# Shaping a nanobody against a Lactobacillus transketolase C-terminal domain-containing protein

A surface of short side chains, polar groups and loops poses a chemical problem: a binder must displace water, replace the hydrogen bonds that water made, and find enough nonpolar surface to rest on. The site here, on a transketolase C-terminal domain-containing protein from Lactobacillus, combined helical residues with a short stretch of strand and nearby loops. All structures and effects on binding described here came from computation, not experiment.

Target sequence: MKTNYDVKLGSKVAIIGVRDFYQLGEKVRKLLKKHDINATLINPKYVAHLDTETLTSLMANHELVVTLEDNTLESGFGEKIASYYGPNNMKVRNYGEKKEYTDNESVESIYKRNHLLLNQIFNDIIKIIK

Starting nanobody: QVQLVESGGGLVQAGGSLRLSCAASGFTFSDYGMHWYRQAPGKEREWVAAINDSGDNTHYADSVKGRFTISRDNAKNTVYLQMNSLKPEDTAVYYCNVAVPTSDGRLRNYWGQGTQVTVSA

Computed backbone of the complex, before any changes:
Amino acid sequence: MKTNYDVKLGSKVAIIGVRDFYQLGEKVRKLLKKHDINATLINPKYVAHLDTETLTSLMANHELVVTLEDNTLESGFGEKIASYYGPNNMKVRNYGEKKEYTDNESVESIYKRNHLLLNQIFNDIIKIIK
Amino acid sequence: QVQLVESGGGLVQAGGSLRLSCAASGFTFSDYGMHWYRQAPGKEREWVAAINDSGDNTHYADSVKGRFTISRDNAKNTVYLQMNSLKPEDTAVYYCNVAVPTSDGRLRNYWGQGTQVTVSA
Repeated sequence: MKTNYDVKLGSKVAIIGVRDFYQLGEKVRKLLKKHDINATLINPKYVAHLDTETLTSLMANHELVVTLEDNTLESGFGEKIASYYGPNNMKVRNYGEKKEYTDNESVESIYKRNHLLLNQIFNDIIKIIK
Repeated sequence: QVQLVESGGGLVQAGGSLRLSCAASGFTFSDYGMHWYRQAPGKEREWVAAINDSGDNTHYADSVKGRFTISRDNAKNTVYLQMNSLKPEDTAVYYCNVAVPTSDGRLRNYWGQGTQVTVSA
């Protein structure tokens, strides 16, 4: 079976950043490294099919998988990841935008209410892997 | 180069026990989690168990929980699979496995040659 994910391997936490949210994943990883957590960062490149060999290989040294995606969470990539790990002891946390009609709302305000600010994601991760 | 060598397989009666070993070389063993897989004739290779780099966290497939125990000895570069209460459906070739990053940004899976476990009724 051919693997297609790009992987910067670490441990404890794996961050999968989809498309434009890969850069957010880089920022989260950098902040975790400042706190002595060398997280794995993954670019899945294609979200239609899971790279199950890579996903299975994470289970030995990771306890949390975080997905960051620029789509709604319903029927998205994060739900596929959560379903893949569901029979196992891997914790999964999915982050994504809700596409809502809002008048004159700033990008930062949208991210805050969707829990997509860097410090929000970082604090969640620390709380889970403590 | 990465080398994994399994041993300890054999023929055993249902209800019996076996202990598999996997000797590893060619990489920094204590930096990586290790896995056991198995493949029965005519079936896809299936994951069985995983152990983290330090050995304090383990995971098992539902079909083996409570019967199999994965462990490791980082001083000996060896991972083990203790198999108890064996059933005929556990009959398979057992492989140890490690995933190691390559220069192209992907993980490469390495496998041993496997060791045969046969469980008679």

Residues are numbered sequentially along each chain, not by an antibody scheme. Every mutation was in the nanobody, whose binding loops are CDR1, CDR2 and CDR3, and each mutant was compared with the best design so far, initially the starting sequence.

## D31E and Y32N

This CDR1 pair underperformed in silico. Binder D31 had only grazed target N61, while Y32 had rested against target L9. The mutant could not be placed reliably on the target. Trading an aromatic ring for a small amide may have removed nonpolar cover from the leucine, though the longer acid at 31 could also have contributed.

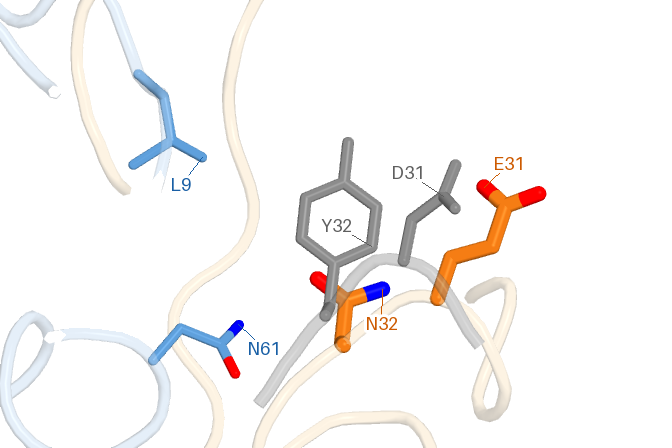
D31E and Y32N near target L9 and N61, with old side chains in gray, new ones in orange and target residues in blue. Dashes in these pictures mark polar contacts in a single prediction; the text counts only contacts that most of the models share.

## D53G

Predicted affinity decreased with D53G in CDR2. The aspartate had packed against target N61 and hydrogen-bonded to it through the binder backbone; with glycine, the binding mode became uncertain. Glycine keeps that backbone, so lost packing or a floppier loop is the likelier cause.

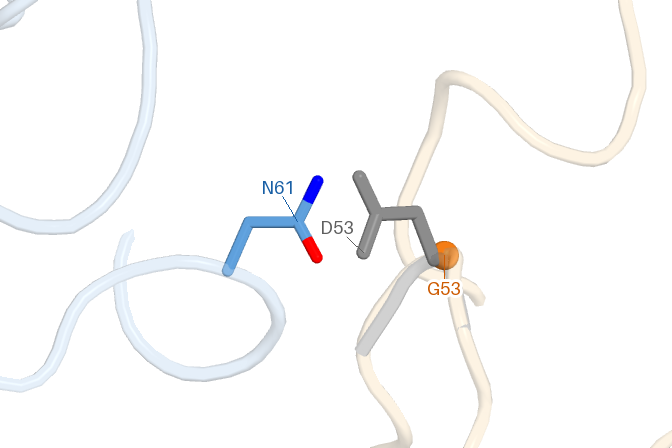
D53G beside target N61, with the mutant overlaid on the earlier design's pose.

## H59Y and R106Q

Together, H59Y in CDR2 and R106Q in CDR3 were predicted to diminish binding sharply. Binder H59 had hydrogen-bonded to the backbone of target M59, and R106 had sat near the similarly charged target K45. No dependable pose emerged. Any relief of repulsion was apparently outweighed, perhaps because tyrosine could not reproduce histidine's bond.

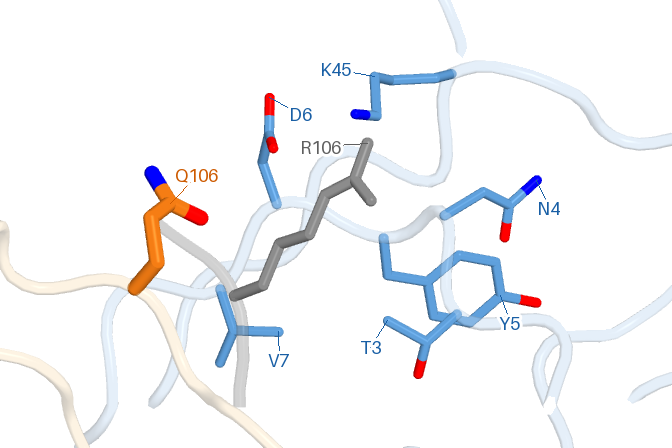
R106Q with target T3 through V7 and K45.

## Y32D and H35Q

The CDR1 mutant Y32D with H35Q underperformed badly in silico. Binder H35 had hydrogen-bonded to the backbone of target S57 and packed against S57 and A60. Glutamine can donate a hydrogen bond but lacks the flat ring, and aspartate at 32 offered a charge to the greasy target L9. Either could explain why no convincing complex was modelled.

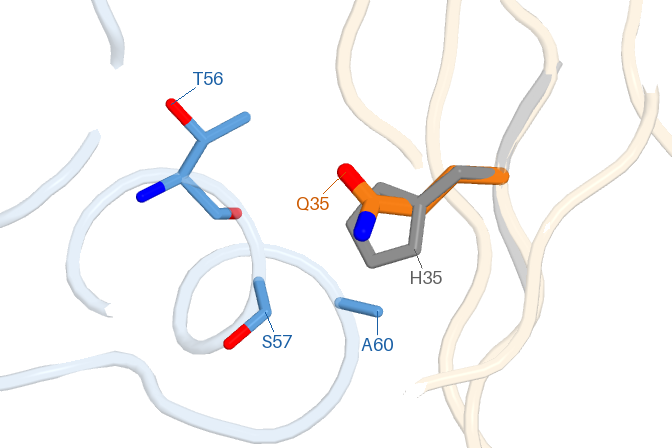
H35Q near target T56, S57 and A60, superimposed on the earlier design's pose.

## M34F

M34F, in CDR1, caused a large decrease in predicted affinity and left the pose unresolved. The methionine had scarcely reached target A60, so contacts do not explain the loss. This position usually points into the nanobody core, where a rigid ring might disturb the loop.

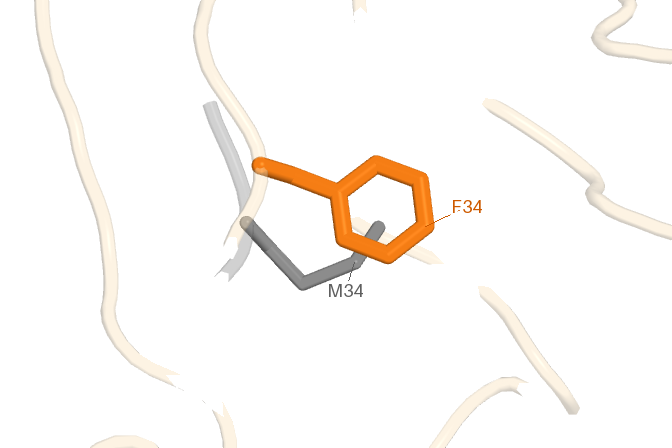
M34F, with no target residue close enough to be drawn.

## N52Y and D53S

The CDR2 pair N52Y and D53S fell far short in silico. Binder N52 had made a backbone-to-backbone hydrogen bond with target A60, and both original residues had packed against target N61. The mutant had no trustworthy placement. Backbone pairing requires a close approach, which tyrosine may have obstructed, although serine's share is unknown.

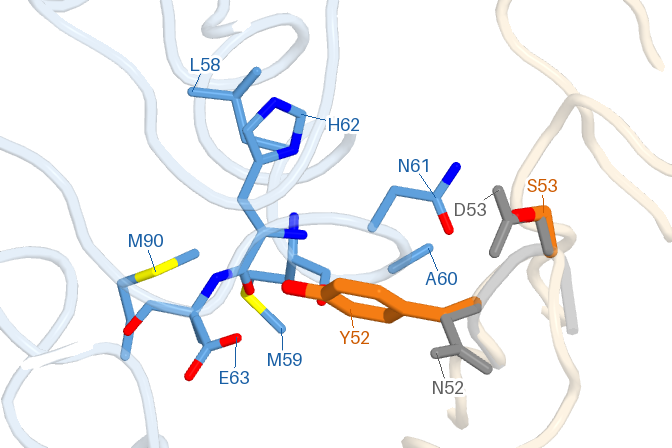
N52Y and D53S near target L58 through E63 and M90, laid over the earlier design's pose.

## D104T and L107R

Predicted binding dropped steeply with D104T and L107R in CDR3. Binder D104 had only skimmed target D6, whereas L107 had nestled against target V7 and L9. Introducing a charge beside these hydrocarbon side chains is a plausible, though not isolated, reason that the pose became doubtful.

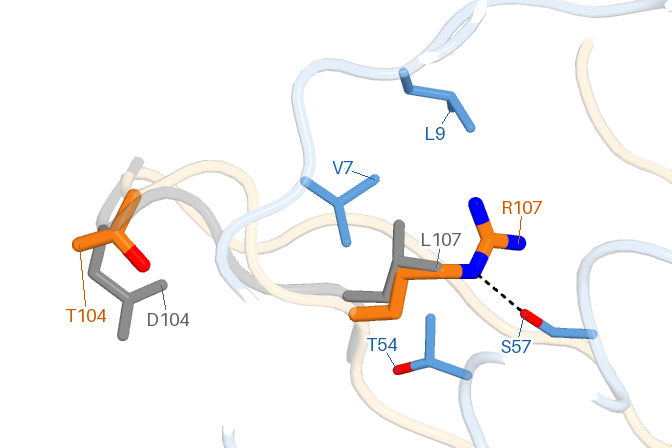
L107R and D104T with target V7, L9, T54 and S57.

## L107F

On its own, L107F also underperformed by a wide margin in silico. Leucine's packing on target V7 and L9 gave way to an uncertain arrangement. Because phenylalanine is hydrophobic too, this spot probably selects for size and shape as well.

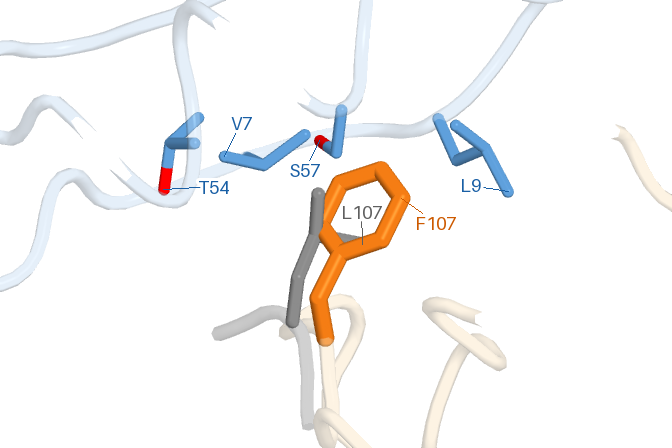
L107F among target V7, L9, T54 and S57.

## N52A and D53N

N52A with D53N was predicted to boost binding greatly, and this CDR2 mutant became the best design so far. Binder A52 kept the backbone pairing with target A60 but gave up packing on N61. Binder N53 retained both the backbone hydrogen bond and the packing with target N61.

With no contact added at either position, the gain is not obvious from the interface. Less crowding at 52 or removal of the charge at 53 may have helped, but neither was tested alone.

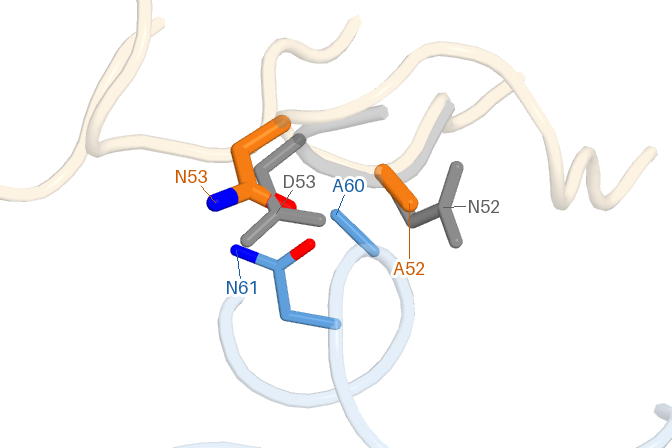
N52A and D53N beside target A60 and N61.

## L107Y and N109G

This CDR3 pair strongly diminished predicted binding. In the updated design, binder L107 packed against target V7 and N109 hydrogen-bonded to target E53. The mutant yielded no credible pose. Tyrosine may have fitted poorly, as phenylalanine seemed to, while glycine removed the amide and probably loosened the loop.

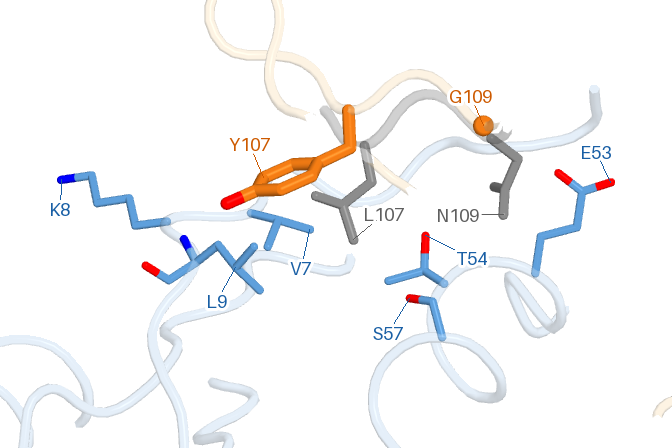
L107Y and N109G near target V7, K8, L9, E53, T54 and S57, overlaid on the earlier design's pose.

## Y32F

Predicted affinity was essentially unchanged by Y32F, which was not carried forward. Both rings at this CDR1 position only brushed target L9 and N61, suggesting that the hydroxyl contributed little.

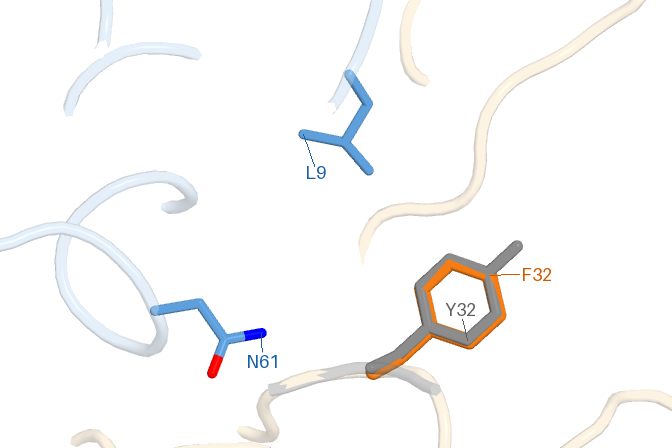
Y32F with target L9 and N61.

## N109F

N109F outperformed the best design so far in silico and replaced it. This CDR3 position lost its hydrogen bond to target E53, but the ring packed against target T3, E53, T54 and S57, and binder L107 gained contact with target T54. Polar residues still have carbon surfaces, and covering these was probably worth more than an exposed hydrogen bond competing with water.

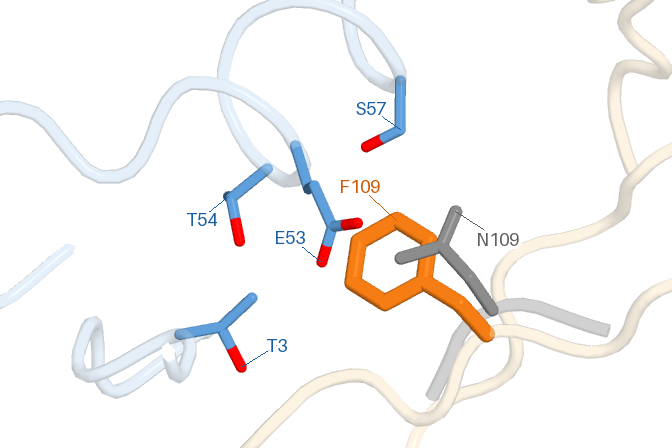
N109F against target T3, E53, T54 and S57.

## H59R

Predicted affinity increased with H59R in CDR2, and the mutation was kept. Histidine had hydrogen-bonded to the backbone of target M59. Arginine preserved that bond, reached the backbones of target H62, N88 and N89, and packed against M59. Its long side chain ends in a fan of hydrogen-bond donors, which likely suited the backbone carbonyls gathered here.

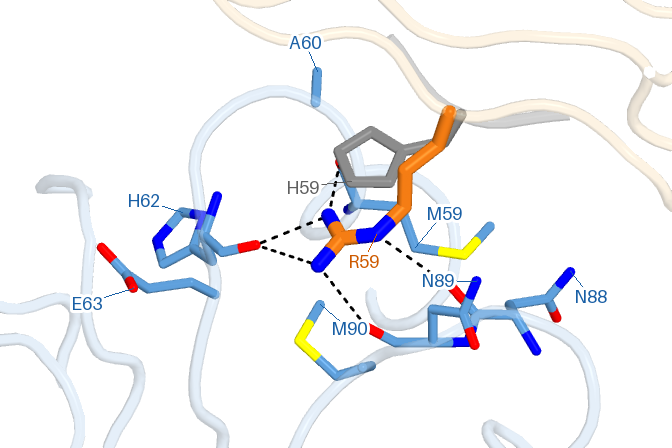
H59R with target M59, A60, H62, E63 and N88 through M90.

## A52T and P101K

A52T in CDR2 with P101K in CDR3 was predicted to diminish binding. Binder T52 packed against target N61 but lost the backbone bond to A60, while K101 still contacted target L9, as proline had. The branched threonine may have prevented backbone pairing, though losing proline's rigidity could also have mattered.

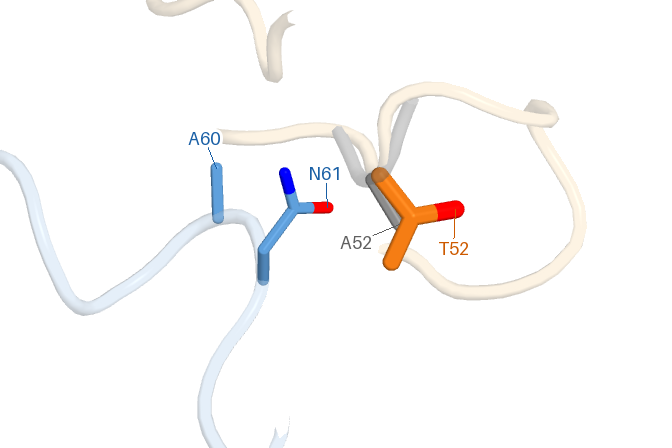
A52T beside target A60 and N61.

## I51S and R59V

The CDR2 mutant I51S with R59V underperformed severely in silico. Binder position 51 touched target A60 only lightly, before and after. Valine at 59 lost all of arginine's hydrogen bonds and hardly met target M59, and binder A52 lost its bond to target A60. Valine's lack of side-chain donors offers a ready explanation, but replacing the usually buried isoleucine may also have shifted the loop.

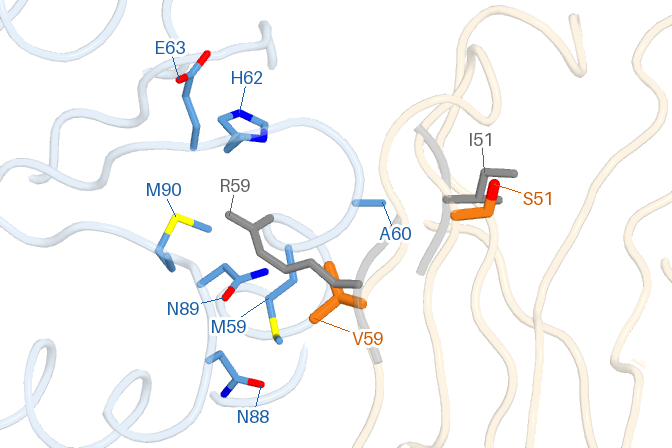
R59V and I51S with target M59, A60, H62, E63 and N88 through M90.

## R106I and L107D

Predicted affinity plunged with R106I and L107D in CDR3, and the binding mode was no longer clear. Isoleucine removed the positive charge near target K45, but aspartate replaced a leucine that had packed against target V7 and T54. Burying an acid there would probably be costly, although the two effects cannot be separated.

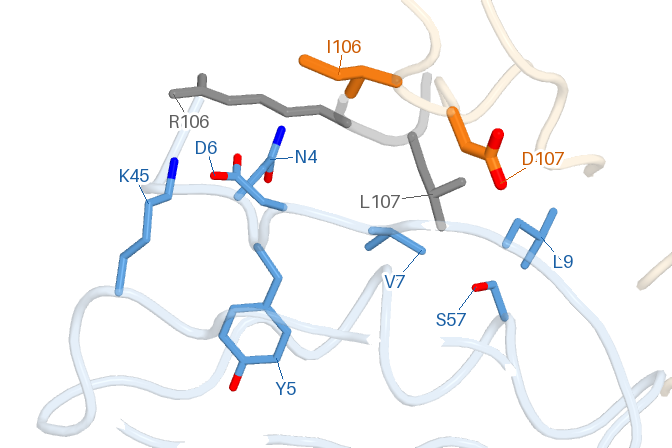
L107D and R106I near target N4 through V7, L9, K45 and S57, superimposed on the earlier design's pose.

## R59Y and R106L

R59Y in CDR2 with R106L in CDR3 was predicted to weaken binding substantially, with no reliable complex. Tyrosine could hardly replace arginine's bonds to the backbones of target M59, H62, N88 and N89. Binder R106, near target K45, was again changed alongside another residue, so its own role remained unclear.

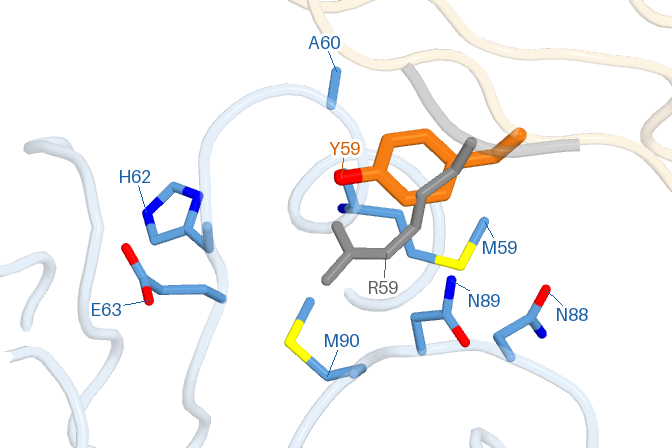
R59Y with target M59, A60, H62, E63 and N88 through M90.

## The resulting design

The best design overall carried N52A, D53N, H59R and N109F. It far outperformed the starting nanobody in silico, and its interface was modelled with confidence.

Final sequence: QVQLVESGGGLVQAGGSLRLSCAASGFTFSDYGMHWYRQAPGKEREWVAAIANSGDNTRYADSVKGRFTISRDNAKNTVYLQMNSLKPEDTAVYYCNVAVPTSDGRLRFYWGQGTQVTVSA

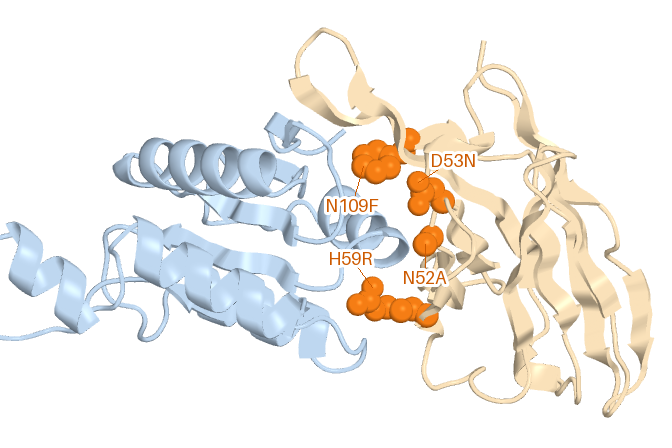
The whole final complex, with the target in pale blue, the binder in pale orange and side chains that differ from the start as orange spheres.

## What this target wants from a binder

The predictions favor a binder that satisfies the target's exposed backbone. Arginine at binder position 59 reached target M59, H62, N88 and N89, while binder H35 bonded to target S57. Alanine at binder 52 and asparagine at 53, favored as a pair, lay against target A60 and N61, and binder G105 paired with the backbone of target V7.

Around these bonds, the predictions favor well-fitted packing: leucine at binder 107 against target V7 and T54, phenylalanine at 109 over target E53 and T54, and tyrosine or phenylalanine at 32 near target L9. Binder W47, A50 and P101 also packed against the target, but were never varied alone.

The clearest things to avoid, in the models, are glycine at binder 53 and phenylalanine at 34 or 107. Paired mutations also caution against charges at 107, small polar residues at 32, bulky or branched ones at 52, and valine or tyrosine at 59. No mutant that removed the apparent repulsion between binder R106 and target K45 improved predicted binding, but each carried another change, so that question remains open.